# Side-chain changes in a nanobody against a BON domain-containing protein

The target, a BON domain-containing protein from Armatimonadota (possibly one domain of it): MASGDSAQTRMVQRELARRYIDTTMVDVRVMHGIVYVRGLLKHLRTHPEVDLEREADIIRKILRQKPGIREIIWEVGQPH

The starting nanobody: QVQLVESGGGLVQAGGSLRLSCTASGYIFFIGYMAWYRQAPGKERELVAAIRNFGIIDYADSVKGRFTISRDNTKNTVSLQMDSLKPEDTAVYYCNAKDLDFSTLTPSDFWGQGTQVTVSS

This is the structural model for those sequences.
Amino acid sequence: MASGDSAQTRMVQRELARRYIDTTMVDVRVMHGIVYVRGLLKHLRTHPEVDLEREADIIRKILRQKPGIREIIWEVGQPH
Amino acid sequence: QVQLVESGGGLVQAGGSLRLSCTASGYIFFIGYMAWYRQAPGKERELVAAIRNFGIIDYADSVKGRFTISRDNTKNTVSLQMDSLKPEDTAVYYCNAKDLDFSTLTPSDFWGQGTQVTVSS
Repeated sequence: MASGDSAQTRMVQRELARRYIDTTMVDVRVMHGIVYVRGLLKHLRTHPEVDLEREADIIRKILRQKPGIREIIWEVGQPH
Repeated sequence: QVQLVESGGGLVQAGGSLRLSCTASGYIFFIGYMAWYRQAPGKERELVAAIRNFGIIDYADSVKGRFTISRDNTKNTVSLQMDSLKPEDTAVYYCNAKDLDFSTLTPSDFWGQGTQVTVSS
């Protein structure tokens, strides 16, 4: 939407991409400082032992510290 | 249900170029992955190029530097620009997309019918 929202969306995408998880089916949008994350978290083939719940907690902690982030709406599941 | 329609295949001389296009239509939720695969007679289907959300792109080693994948999210279209074509690029090229319904978290895999690319000497 606004150019600042696009930049914040890309920042969130970068933070997710730094983790050893598969974010192919994860959608990220930032609107007015609110981060919307939804979709399906999966393991990377190369890191099957990674704790996806712990990774989600780490990501949320990192994002809360970013300037301009007011809230995180986390609607991400894991495969059965 | 997602439907994939490929176009742009044909016959071309070695050294030439072709541009493949694939458009997704129907009930689309979130397409996080679009790709081109190919299958030559007597060979297994192989990945040629893939583009994921966040702009992550992968190429088969055999096509790096010659093929370029791109995606137009506003039209749900993936394209494959194929330059410096060689006879060994001859194959049926298939479009692939992976869609996710966020409400069920059920991924679905869709394939086009394929388009023939023939590169003559």

The site includes the target's Gln13 and Leu16 in a helix, Thr23 to Met25 in a loop, Val26 to Val28 in a strand, and Arg38 and Gly39 at a junction of strand and loop. The nanobody meets it with all three of its binding loops, CDR1, CDR2 and CDR3. Residues are numbered sequentially along each chain, not by an antibody scheme.

All structures and changes in binding described here are computed, and none has been checked by measurement. Each trial alters the best design so far and is compared with it.

## CDR2 and the target's helix and loop

Q: What does N53I, in the nanobody's CDR2, do to the starting design?

A: Predicted affinity decreases sharply. The binder's Asn53 hydrogen-bonds to the backbone of the target's Thr23, Thr24 and Val26 and rests against Thr24, whereas the variant cannot be placed reliably on the target. Isoleucine is similar in size but has no polar side-chain group, so it probably leaves those backbone atoms without partners.

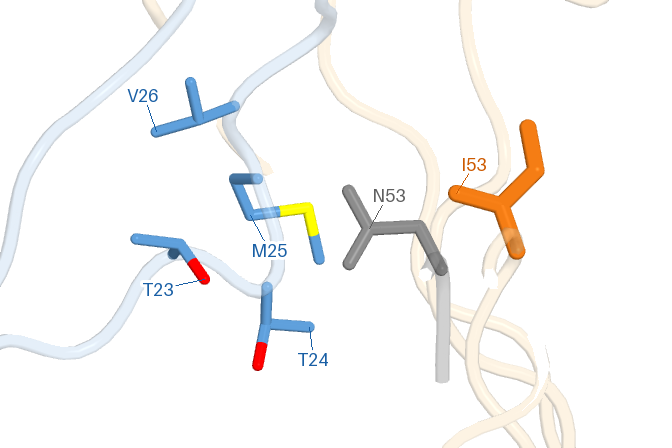
N53I, overlaid on the earlier design's pose near target Thr23 to Val26, with the old side chain gray, the new one orange and the target's residues blue. These views use one predicted model apiece and draw its polar contacts as dashes; only those that persist from model to model count as bonds in the text.

Q: What happens next door with F54T?

A: The modelled interaction gets much weaker. The binder's Phe54 lies against the target's Gln13, Leu16, Thr23 and Val28, spanning helix, loop and strand. With threonine, no dependable binding arrangement emerges. Such a short side chain probably cannot fill this partly hydrophobic pocket.

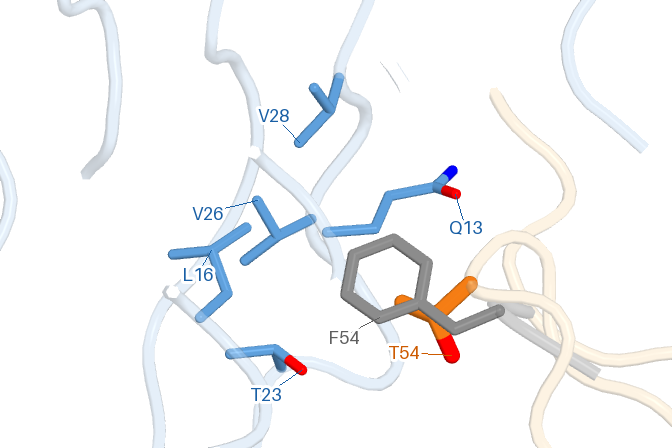
F54T beside target Gln13, Leu16, Thr23 and Val28.

Q: How does F54N fare?

A: It is predicted to bind far more weakly, and its position on the target is uncertain. Asparagine could in principle hydrogen-bond to the target's Gln13 or Thr23, but it offers Leu16 and Val28 little of the nonpolar surface that the ring supplies.

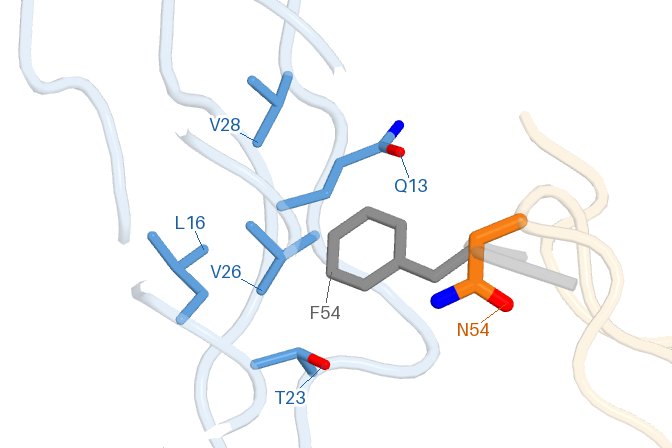
F54N, overlaid on the earlier pose, near target Gln13, Leu16, Thr23 and Val28.

## CDR3 and the other loops' hydrophobic contacts

Q: What is the effect of L105W in CDR3?

A: Predicted affinity decreases greatly. The binder's Leu105 sits against the target's Gly39, while the tryptophan variant has no trustworthy placement. The bulky double ring may fit poorly so near the target's backbone, or it may reshape CDR3.

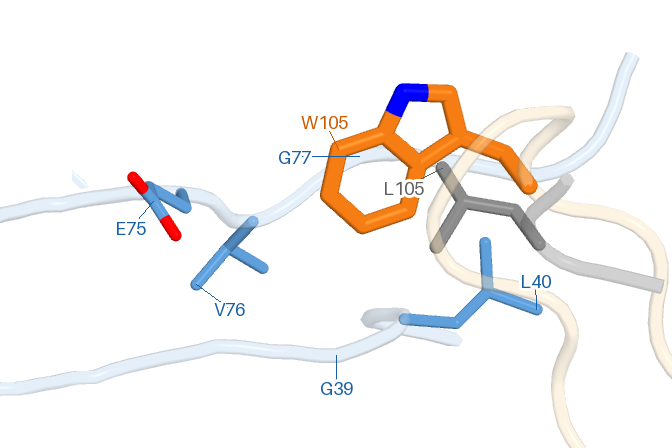
L105W near target Gly39, Leu40 and Gly77.

Q: What comes of F30R/F54W/L105G, one substitution in each binding loop?

A: The modelled interaction gets far weaker, with no well-defined complex. The binder's Phe30, which covers the target's Met25, Val26 and Asp27, becomes charged and flexible. The ring in the Leu16 and Val28 pocket grows, and the side chain touching Gly39 disappears. Any of these could be responsible, so tryptophan at binder position 54 cannot be judged by itself.

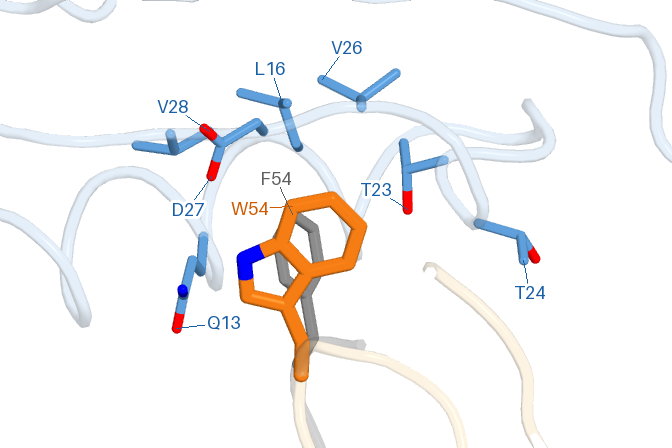
F54W, overlaid on the earlier pose, near target Gln13, Leu16, Thr23 and Val28.

Q: What does F102Q do in CDR3?

A: The nanobody is predicted to bind much more weakly. Its Phe102 rests on the target's Asp27, Arg38 and Gly39, but with glutamine the docking becomes uncertain. Although two of these partners are charged, a flat ring can lie along an arginine side chain and over a glycine backbone. A flexible amide probably cannot replace that broad contact.

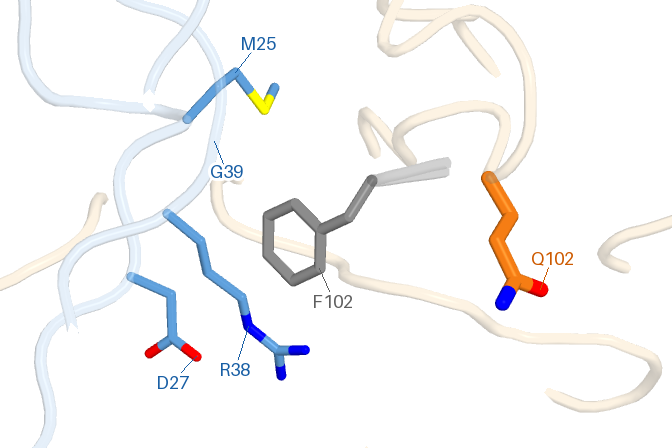
F102Q, overlaid on the earlier pose, near target Asp27, Arg38 and Gly39.

Q: And L100G, in the same loop?

A: There is a large decrease in predicted affinity. The binder's Leu100 bridges the target's Met25 and Gly39, and without it the model finds no convincing fit. Glycine removes a hydrophobic partner for the methionine and may also loosen CDR3.

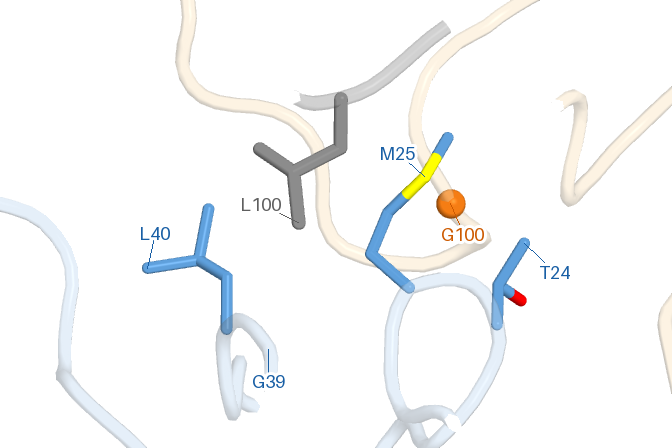
L100G, overlaid on the earlier pose, near target Met25, Gly39 and Leu40.

Q: Back in CDR2, how does F54L compare?

A: The modelled interaction gets much weaker, and the variant's placement is unreliable. Leucine is hydrophobic, but shorter than phenylalanine and branched. Taken with threonine and asparagine, this suggests that the pocket between the target's Gln13, Leu16, Thr23 and Val28 needs the ring's reach and shape as well as its nonpolar character.

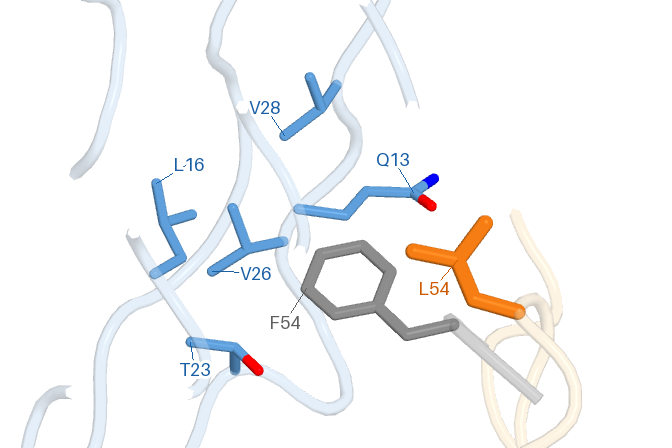
F54L, overlaid on the earlier pose, near target Gln13, Leu16, Thr23 and Val28.

## Around the target's Met25 and Leu40

Q: What follows from G32Y in CDR1?

A: Predicted affinity increases, and this becomes the best design so far. The binder's Gly32 only grazes the target's Thr24 and Met25, whereas Tyr32 settles against Met25. Aromatic rings pair well with methionine, and this one probably fills unused space. Elsewhere, the binder's Leu105 gains contact with Leu40, while its Arg52 stops packing against Thr24 and its Lys98 leaves Met25.

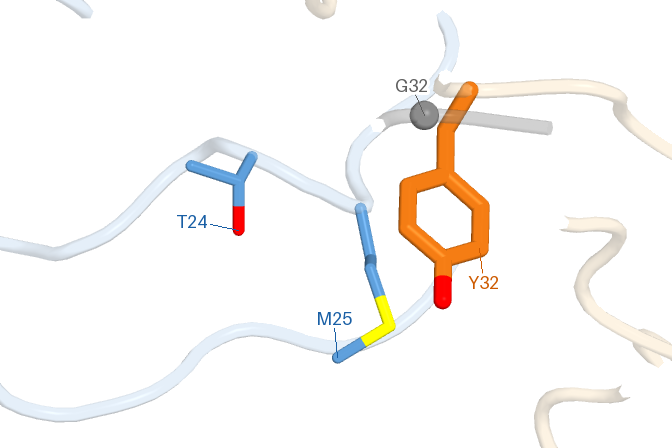
G32Y beside target Thr24 and Met25.

Q: With Tyr32 in place, what does L105E do?

A: The design is predicted to bind far more weakly. The binder's Leu105 now lies against the target's Leu40 and Gly77, but glutamate merely brushes these and Gln78. A charge probably suits this nonpolar spot poorly. Together with the tryptophan result, that points to a moderately sized hydrophobic side chain here.

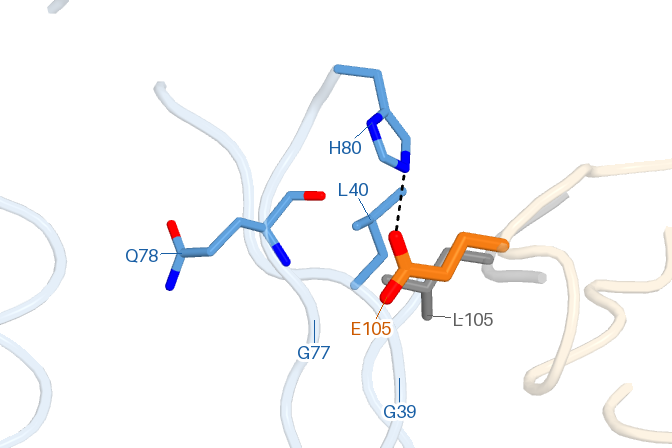
L105E near target Leu40, Gly77 and Gln78.

Q: How does the design respond to N53F?

A: Its modelled interaction gets far weaker, and it no longer docks in a reliable way. In the best design so far, the binder's Asn53 hydrogen-bonds to the backbone of the target's Thr23 and Val26 and touches Thr24. Phenylalanine, like isoleucine, cannot make these side-chain bonds, which is the likely common cause.

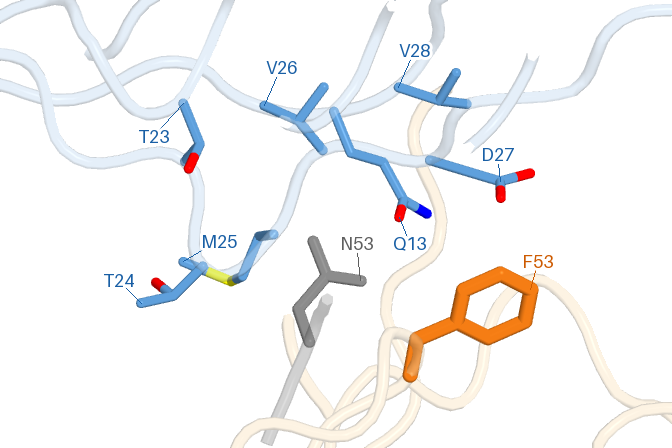
N53F, overlaid on the earlier pose, near target Thr23 to Val26.

## The periphery and the centre of the interface

Q: What does D58N/D99Q/S103R do across CDR2 and CDR3?

A: The nanobody is predicted to bind more tightly, and all three substitutions are carried forward. None of these positions touches the target consistently before or after, so contacts do not explain the gain. Removing two negative charges and adding a positive one may alter long-range electrostatics or loop shape, but no single substitution can be credited.

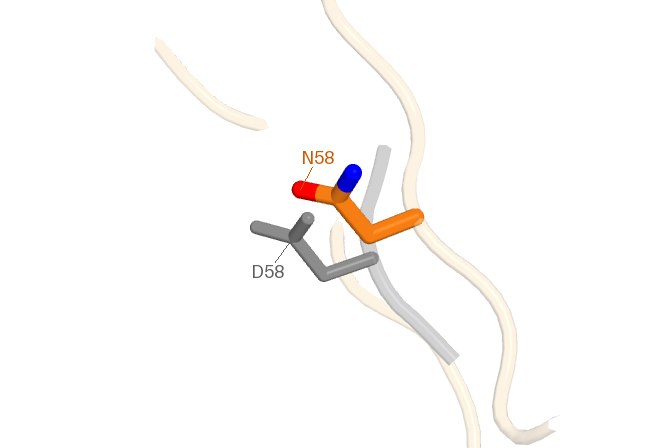
D58N, with no target residue close enough to be drawn.

Q: What about F54Q/F102D/L105Q?

A: Predicted affinity decreases steeply, and the complex is poorly defined. Three hydrophobic binder side chains turn polar: Phe54 in the Leu16 and Val28 pocket, Phe102 on Asp27, Arg38 and Gly39, and Leu105, here against Gly77. Aspartate might attract the target's Arg38, but it would also lie near Asp27. The loss fits earlier results at all three positions, though their shares cannot be separated.

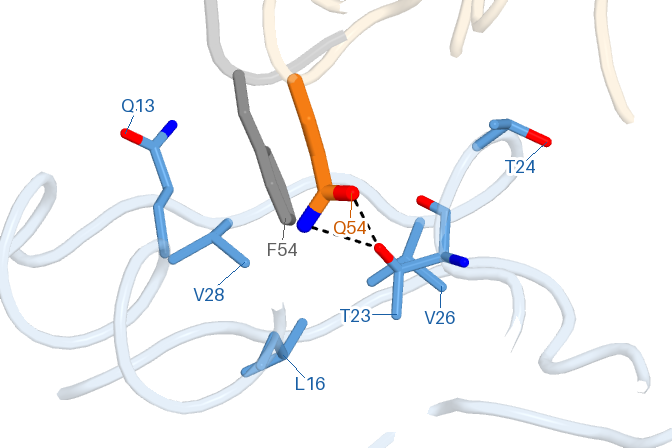
F54Q near target Gln13, Leu16, Thr23 and Val28.

Q: What does F54N do now that the design carries Tyr32, Asn58, Gln99 and Arg103?

A: The modelled interaction again gets much weaker. Where the binder's Phe54 reaches the target's Gln13, Leu16, Thr23 and Val28, Asn54 only just meets Gln13. The neighbouring Asn53 also loses its backbone hydrogen bonds to Thr23 and Thr24, along with its packing against Thr24. The ring therefore seems to hold CDR2 where those bonds can form.

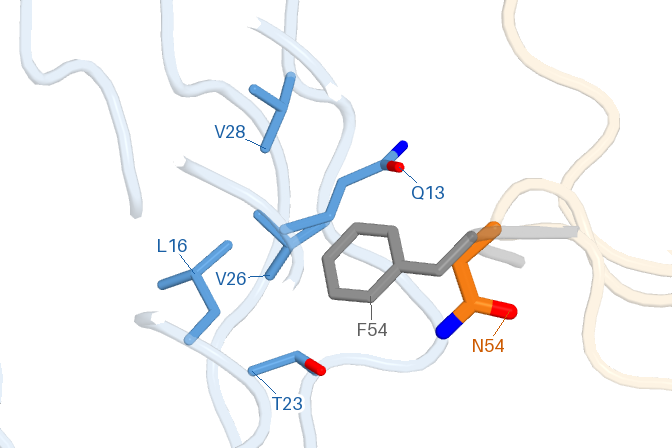
F54N near target Gln13, Leu16, Thr23 and Val28.

Q: What is the result of F29S in CDR1?

A: Predicted affinity increases, so Ser29 joins the best design so far. Neither side chain keeps a lasting contact with the target, and the binder's distant Leu105 shifts from Gly77 to Gly39. The contacts offer no clear reason, though a small polar residue might help CDR1 settle.

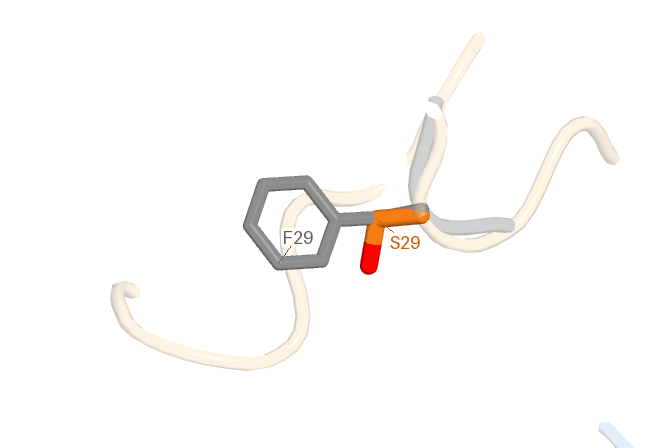
F29S, with no target residue near enough to be drawn.

Q: How does Y32N/L100I/F102N turn out?

A: It is predicted to bind much more weakly, with no dependable fit to the target. The binder gives up the Tyr32 ring on Thr24 and Met25, and the Phe102 ring on Asp27, Arg38 and Gly39. Its Leu100, against Met25, Gly39 and Leu40, changes shape. Losing two rings is a plausible cause, but the effect of isoleucine alone remains unknown.

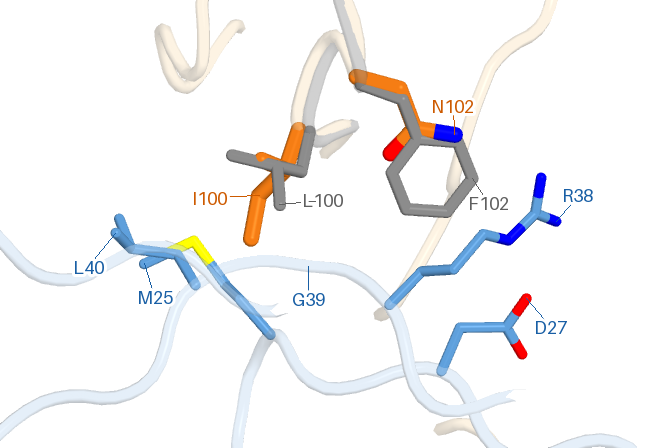
L100I and F102N, overlaid on the earlier pose, near target Met25, Asp27, Arg38, Gly39 and Leu40.

Q: What does T106E do in CDR3?

A: Predicted affinity stays about the same, and the binder keeps Thr106. Neither threonine nor glutamate engages the target steadily. This probably explains why a charge is tolerated here but not at neighbouring position 105.

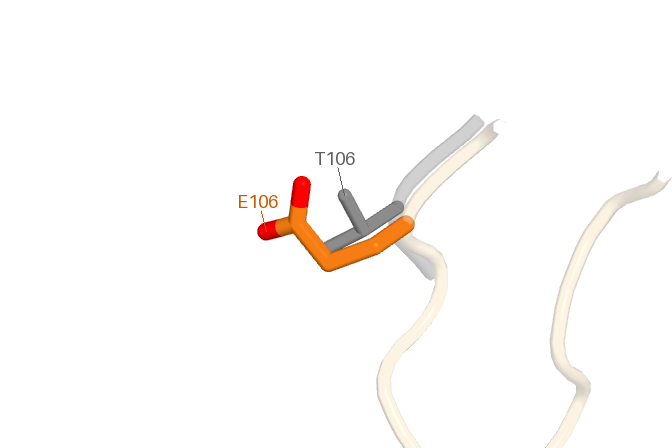
T106E, with no target residue close enough to be drawn.

Q: What happens with R52E in CDR2?

A: The modelled interaction gets stronger, and the substitution is kept. The binder's Arg52 starts out hydrogen-bonded to the target's Thr24, but by this stage it has no stable contact, and Glu52 makes none either. The binder's Leu105 also loses its contact with Gly39. These contacts do not account for the gain. Since this change makes the binder more negative and D58N/D99Q/S103R makes it more positive, net charge gives no simple rule.

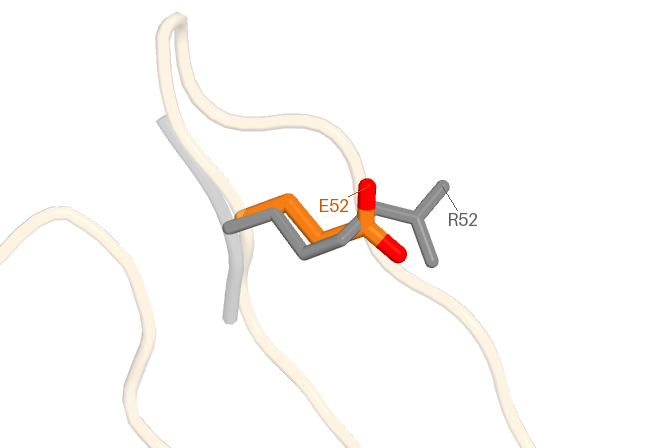
R52E, with no target residue near enough to be drawn.

## The complex and what the target wants

The best design overall carries F29S/G32Y/R52E/D58N/D99Q/S103R. It is predicted to bind far more tightly than the starting nanobody, and its interface is modelled with confidence.

Its sequence: QVQLVESGGGLVQAGGSLRLSCTASGYISFIYYMAWYRQAPGKERELVAAIENFGIINYADSVKGRFTISRDNTKNTVSLQMDSLKPEDTAVYYCNAKQLDFRTLTPSDFWGQGTQVTVSS

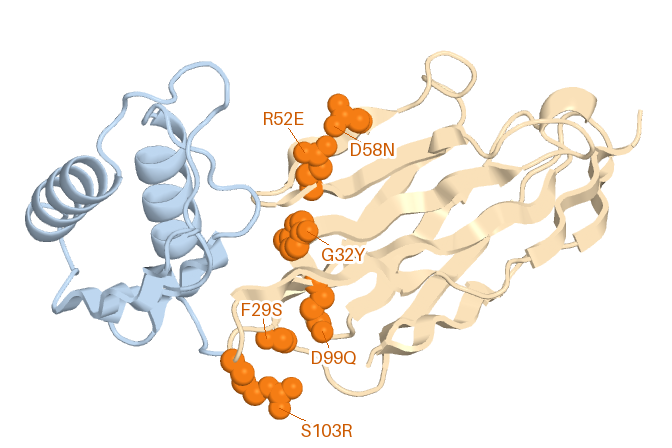
The whole final complex, with the target pale blue, the binder pale orange and side chains that differ from the start shown as orange spheres.

In CDR2, the predictions favor asparagine at binder position 53, hydrogen-bonded to the backbone of the target's Thr23, Thr24 and Val26. Beside it they favor phenylalanine at 54, filling the pocket of Gln13, Leu16, Thr23 and Val28.

Around the target's Met25 they favor hydrophobic cover from the binder's Tyr32 and from Leu100, which also reaches Gly39 and Leu40. The binder's Phe30 covers Met25 to Asp27, though it is never tested alone. At binder position 102 they favor a flat ring over Asp27, Arg38 and Gly39.

The predictions argue against nonpolar replacements at binder position 53, smaller or polar residues at 54, glycine at 100 and polar residues at 102. They also disfavor tryptophan or glutamate at 105, even though Leu105 ends without a steady contact. Further predicted gains come from positions off the contact surface, for reasons the structures leave open.